Q: The target is Protein PHLOEM PROTEIN 2-LIKE A9-like, from Papaveroideae.

Target sequence: MTSDPHYKAKAYKKVLEKEEEFHIKPWELSVVWGKDKRYWSVPDPNDTRKDPHIELLQVSWLEVTGSIKLKDFAKPGKYNVSFRIGMKKDAFGWSGMPVYIMAKIGKKGKYIWRSANIAHKDDSTNFEIPEGAPLQIDIPDPDDCIEDEELHFGLYEVWKGRWKGGLQIYEAIIKPAETKIKIASN

Starting minibinder sequence: QSIPDQLEEQLDKVRKAEKELIKIARELGITDEKEIHGRVGDFLQKHAAFMSYKELVRNFPKELQ

A: All structures and binding effects discussed here are computed predictions rather than measurements.

Q: The binder's Gln45, on helix 2, lies against the target's Trp33, Tyr39, Val59 and Trp163 and hydrogen-bonds with Ser60 and the Trp61 backbone. Which way does binding move with phenylalanine in place of Gln45?

A: Downward, in the prediction. The ring contacts the target's Trp33 and Trp61, but only the hydrogen bond from its own backbone to Ser60 survives. The new packing probably fails to repay the lost contacts.

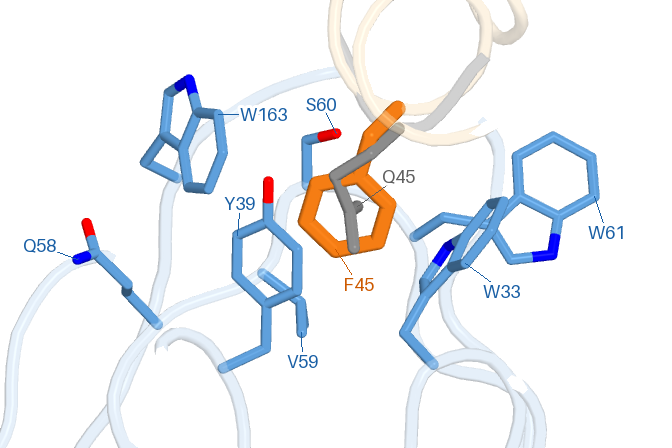
Phenylalanine (orange) in place of Gln45 (gray), with target residues in blue, including Trp33, Ser60 and Trp61. Throughout, dashed lines are the polar contacts of just the one model drawn; only those that persist from model to model count as bonds in the text.

Q: On helix 1, Glu18 hydrogen-bonds to the target's His6. Is the effect on affinity of tryptophan in place of Glu18 positive, negative or null?

A: About null, as modelled. Tryptophan rests on the target's Ser3, Asp4 and Pro5, while the His6 bond disappears and the binder's His37 leaves Ser3. Gains and losses may cancel.

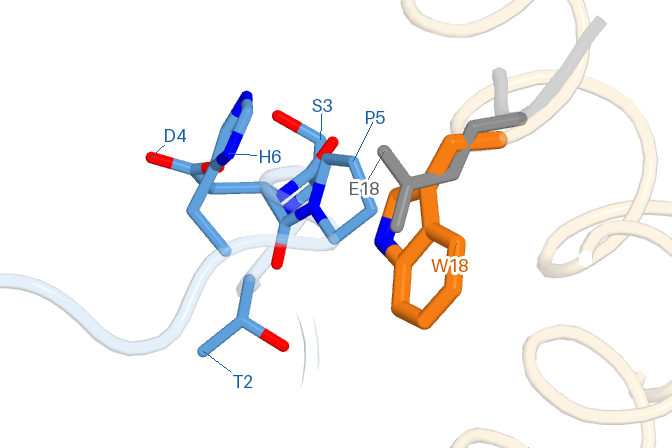
Tryptophan in place of Glu18, with target residues Thr2 through His6.

Q: Glu8, on helix 1, forms a salt bridge with the target's Lys104 and leans on Tyr111. Any binding benefit from aspartate in place of Glu8?

A: No predicted benefit, and no real harm. The shorter acid loses the bridge and only grazes Tyr111, and the binder's His37 again leaves the target's Ser3. The bridge appears dispensable.

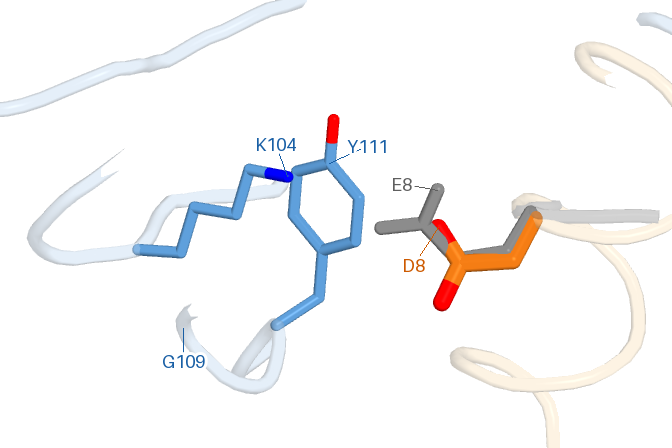
Aspartate in place of Glu8, near the target's Lys104 and Tyr111.

Q: Leu7, on helix 1, nestles among the target's Met102, Tyr111, Tyr156 and Trp159. How does the variant with tyrosine in place of Leu7 compare with the parent, the best design so far?

A: Its predicted affinity falls far short. Tyrosine keeps those partners, reaches the target's Val158 and hydrogen-bonds to its Glu63. However, the binder's Ile3 trades the target's Met102 for Trp159, and the binder's Glu8 and Gln10 lose packing against Tyr111 and Val158, respectively. The larger ring probably crowds its neighbours.

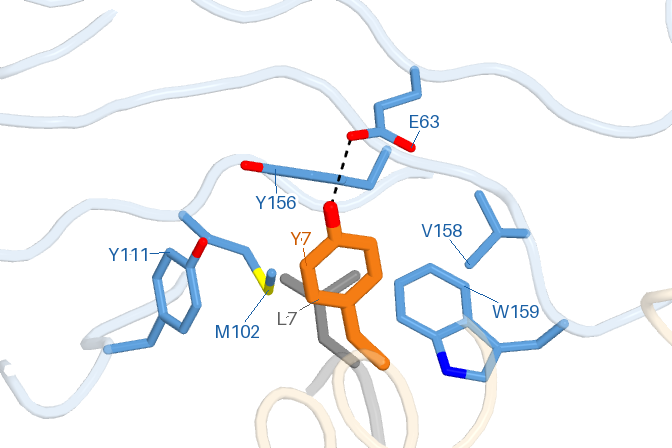
Tyrosine in place of Leu7, among the target's Glu63, Met102, Tyr111 and Tyr156.

Q: Returning to the binder's partner for the target's His6, which direction does binding take with alanine in place of Glu18?

A: Predicted binding moves downward. Alanine touches the target's Pro5 but has no polar side chain to bond with His6. That loss may matter, although tryptophan gives up the same bond without a penalty.

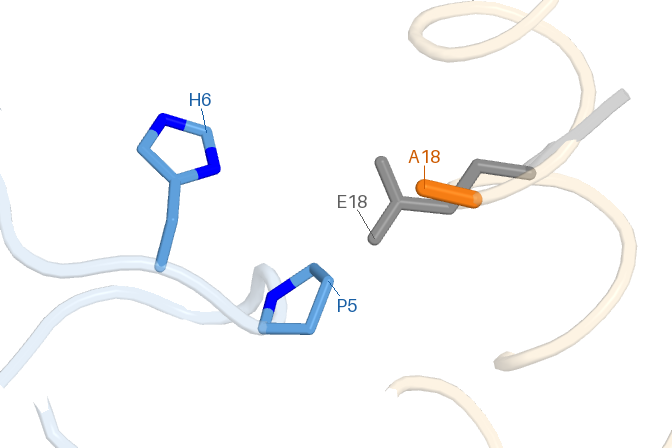
Alanine in place of Glu18, beside the target's Pro5 and His6.

Q: Is the effect positive, negative or null with tyrosine in place of Gln45, which bonds to the target's Ser60 and Trp61?

A: The computed effect is roughly null. Tyrosine keeps only the backbone bond to Ser60 and contacts the target's His6, Val32, Trp33 and Trp61. The binder's Lys46 gains the target's Trp163, while the binder's His37 loses Ser3. Reaching further than phenylalanine may compensate for the missing hydrogen bonds.

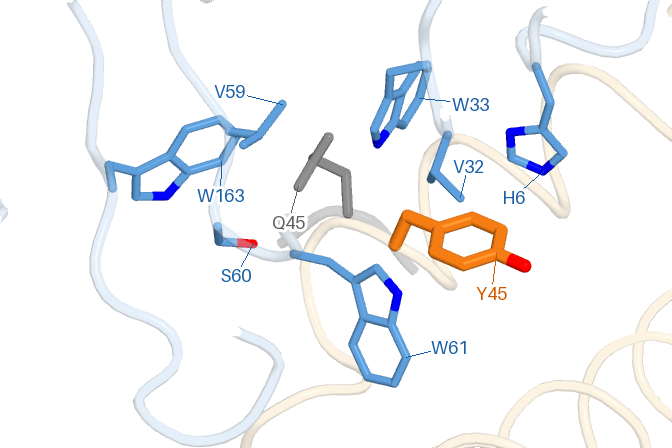
Tyrosine in place of Gln45, with the target's His6, Val32, Trp33 and Trp61.

Q: Phe50, on helix 2, has no consistent contact with the target. Does binding benefit from asparagine in place of Phe50?

A: Yes, there is a predicted benefit, and this variant becomes the parent. Asparagine merely brushes the target's Gly161, so the contacts do not explain the gain.

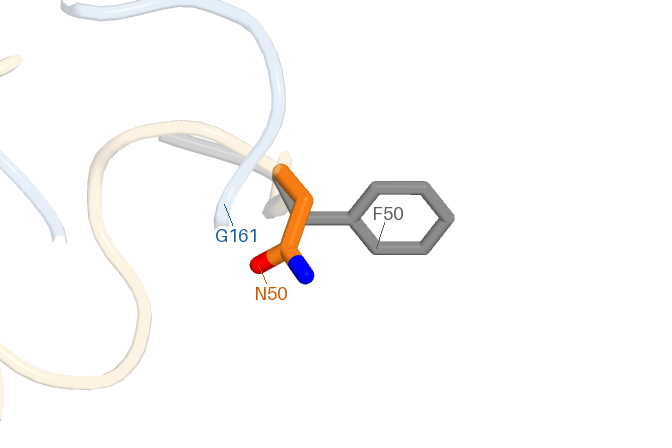
Asparagine in place of Phe50, near the target's Gly161.

Q: In this parent, Gln45 still bonds to the backbone of the target's Ser60 and Trp61. How does arginine in place of Gln45 compare?

A: It falls far below the parent in modelled affinity. Arginine retains the target's Trp33 and Tyr39, hydrogen-bonding to the latter, and its backbone still bonds to Ser60. But glutamine's side-chain bonds vanish, along with its Val59 and Trp163 contacts, and a positive charge now sits near the target's Arg38. Repulsion likely compounds the lost fit.

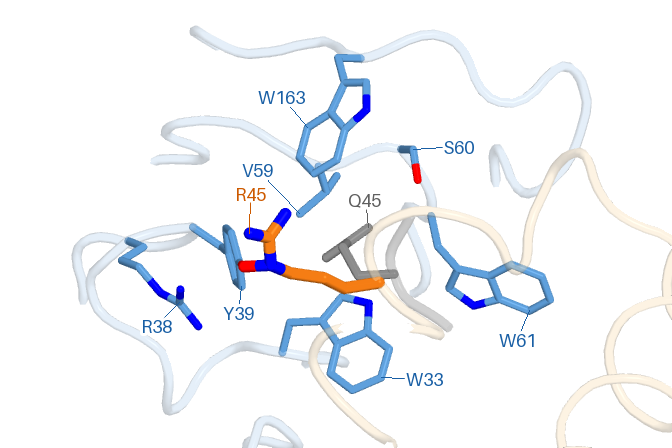
Arginine in place of Gln45, with the target's Trp33, Arg38 and Tyr39.

Q: Lys46, on helix 2, only skims the target's Ser60 and Trp163. Where does binding go with glutamine in place of Lys46?

A: Nowhere much; the prediction stays flat. Glutamine makes the same glancing contacts, suggesting that the charge contributes little.

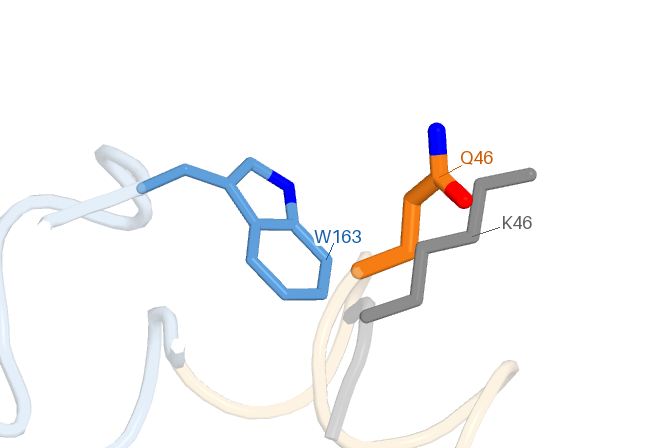
Glutamine in place of Lys46, beside the target's Trp163.

Q: In the current parent, Glu18 has no stable target contact. Is leucine in place of Glu18 positive, negative or null for affinity?

A: Negative, by prediction. Leucine reaches Met1 and Thr2 at the start of the target chain, contacts that offer no clear reason for the decline.

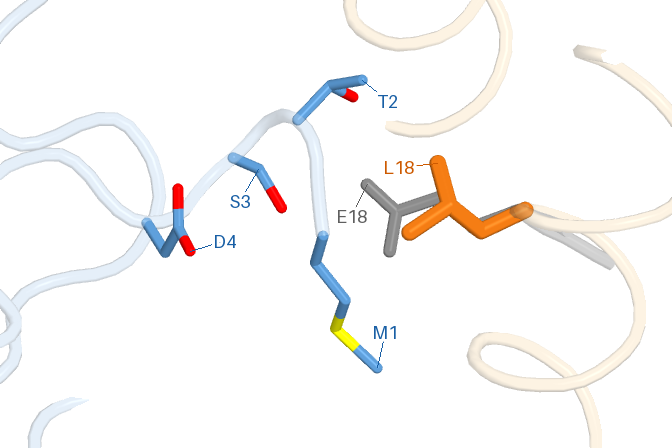
Leucine in place of Glu18, with target residues Met1 through Asp4.

Q: Ala48, on helix 2, sits against the target's Trp61. Any benefit from lysine in place of Ala48?

A: None. It is a large predicted liability. Lysine still touches Trp61, but the binder's Gln45 loses its bonds to the backbone of the target's Ser60 and Trp61. A long, charged side chain probably prevents the close approach that alanine allows.

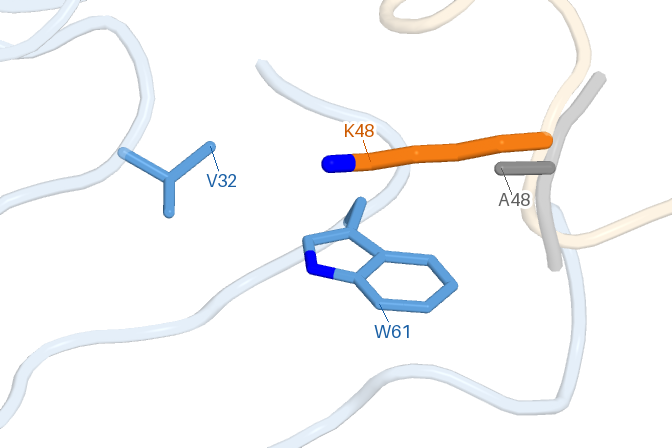
Lysine in place of Ala48, near the target's Val32 and Trp61.

Q: With Asn50 in the binder, Leu7 still contacts the target's Met102, Tyr111, Tyr156 and Trp159. How does tyrosine in place of Leu7 compare with this parent?

A: Again it falls far short in predicted binding. Tyrosine adds the target's Glu63 and Val158 but now loses Trp159. The binder's Ile3 shifts as before and its Glu8 loses both partners, though its Lys46 gains the target's Trp163. The repeat suggests that a hydrogen bond to Glu63 cannot pay for the extra bulk.

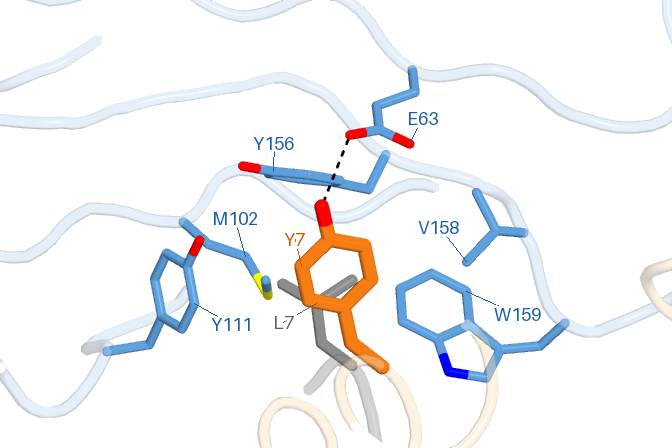
Tyrosine in place of Leu7, with the target's Glu63, Met102, Val158 and Trp159.

Q: Gln6, on helix 1, rests against the target's Trp159. Which way does binding move with methionine in place of Gln6?

A: It stays about level in the model. Methionine keeps that contact and adds a hydrogen bond from its backbone to Trp159. Either flexible side chain seems able to cover the ring.

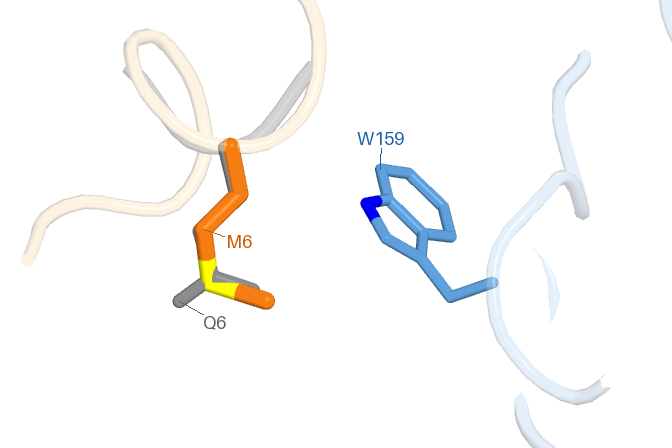
Methionine in place of Gln6, beside the target's Trp159.

Q: The binder's own Glu63, on helix 3, makes no lasting target contact. Is aspartate in place of Glu63 positive, negative or null?

A: Essentially null, as computed. Aspartate also stays clear of the target and keeps the charge, so the interface probably changes little.

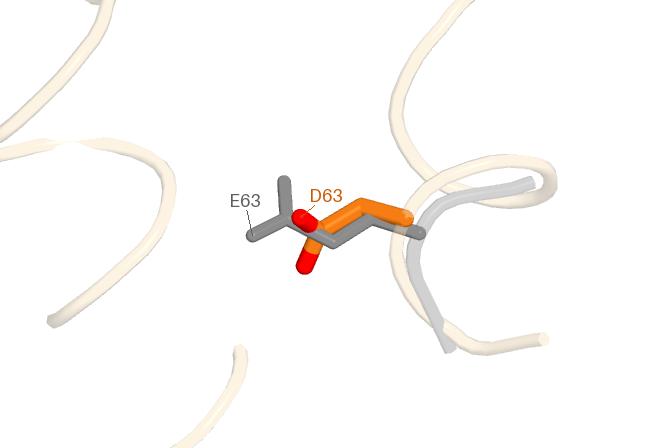
Aspartate in place of the binder's Glu63, with no target residue close enough to show.

Q: Is there any benefit from glycine in place of Glu18, which lacks a regular target partner in this parent?

A: Neither benefit nor harm is predicted. Glycine finds no partner either. The contacts do not explain why it is tolerated when alanine and leucine are not.

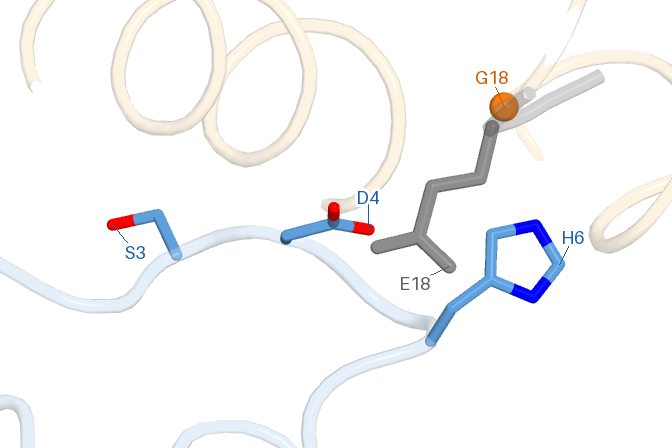
Glycine in place of Glu18, with the target's Ser3, Asp4 and His6.

Q: Val14, on helix 1, touches the target's Trp61. How does the variant with histidine in place of Val14 compare with the parent?

A: It outperforms the parent in predicted affinity and takes over that role, keeping Asn50. Histidine retains Trp61 while also packing against and hydrogen-bonding to the target's Trp33. The binder's Glu18 now touches Trp33 as its Gln45 lets go, and its Gln6 gains a hydrogen bond to the target's Trp159. A flat, polar ring plausibly suits the two tryptophans by offering both surface and a bonding partner.

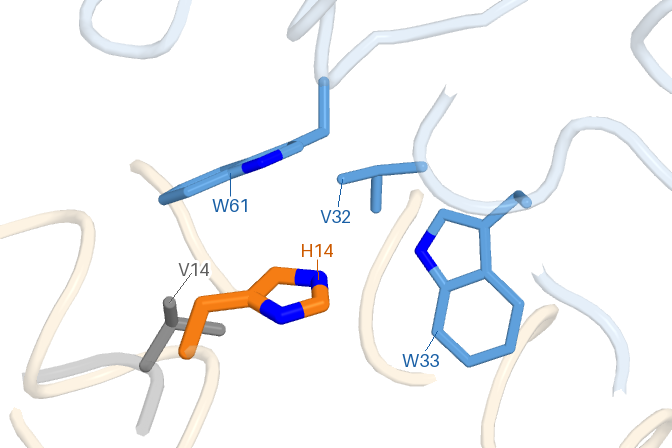
Histidine in place of Val14, with the target's Val32, Trp33 and Trp61.

Q: The binder's Glu18 now lies against the target's His6 and Trp33, hydrogen-bonding to His6. Which direction does binding move with tyrosine in place of Glu18?

A: Downward, according to the model. Tyrosine contacts the target's Pro5, His6 and Trp33 but loses the hydrogen bond. That may matter in this parent, though no simple rule covers every replacement here.

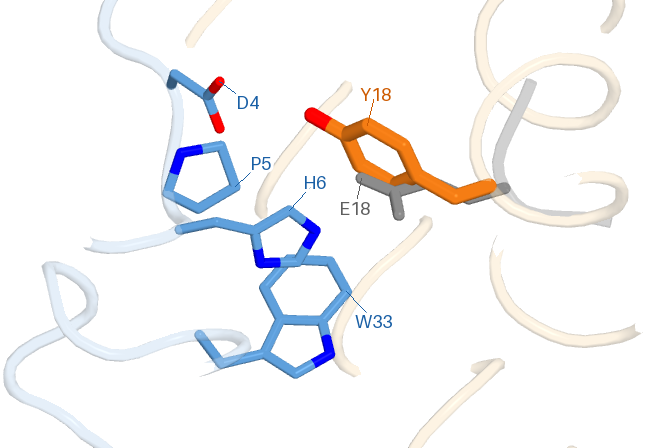
Tyrosine in place of Glu18, near the target's Pro5, His6 and Trp33.

Q: Ile3, on helix 1, fits against the target's Tyr100, Met102 and Trp113. Is the effect of methionine in place of Ile3 positive, negative or null?

A: Close to null, in the prediction. Methionine keeps those partners and reaches the target's Trp159. The binder's Gln10 also gains Trp159, while its Gln6 loses the hydrogen bond to it. This patch seems to accept either hydrophobic side chain.

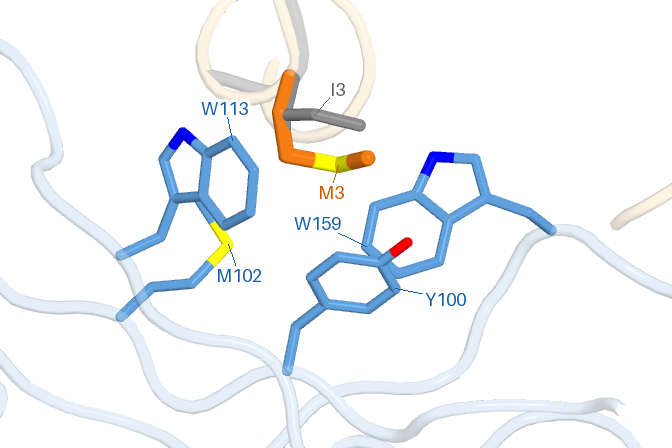
Methionine in place of Ile3, with the target's Tyr100, Met102, Trp113 and Trp159.

Q: Which design comes out best overall?

A: The one with asparagine in place of Phe50 and histidine in place of Val14. It is predicted to bind far better than the starting design, and its interface is modelled with confidence.

Final sequence: QSIPDQLEEQLDKHRKAEKELIKIARELGITDEKEIHGRVGDFLQKHAANMSYKELVRNFPKELQ

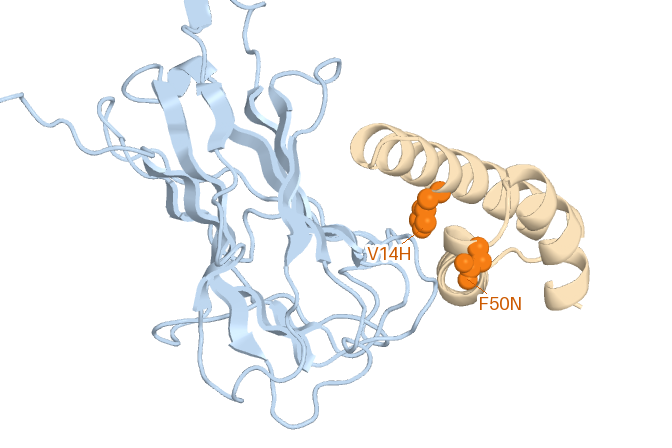
The final complex, with the target pale blue, the binder pale orange, and the binder's His14 and Asn50 side chains as orange spheres.

Q: What does this target want from a binder?

A: The predictions favor two helices fitted closely against an aromatic-rich surface. On helix 1, hydrophobic Ile3, Pro4, Leu7 and Leu11 cover the patch around the target's Met102, Tyr111, Trp113 and Tyr156. Position 3 also accepts methionine, whereas position 7 strongly favors leucine over tyrosine. At position 14, histidine is preferred to valine, probably because it engages both the target's Trp33 and Trp61.

On helix 2, the predictions favor glutamine at 45, bonding to the backbone of the target's Ser60 and Trp61, with tyrosine a comparable alternative in the starting design. They also favor small alanine at 48 and asparagine over phenylalanine at 50. Binder positions 6, 8, 46 and 63 tolerate the replacements tried, and nothing tried at 18 beats glutamate.

The predictions argue most strongly against tyrosine at 7, lysine at 48, and arginine at 45 beside the target's Arg38. They also disfavor phenylalanine at 45 and alanine, leucine or tyrosine at 18. A new contact seems worth little when it unsettles the ones around it.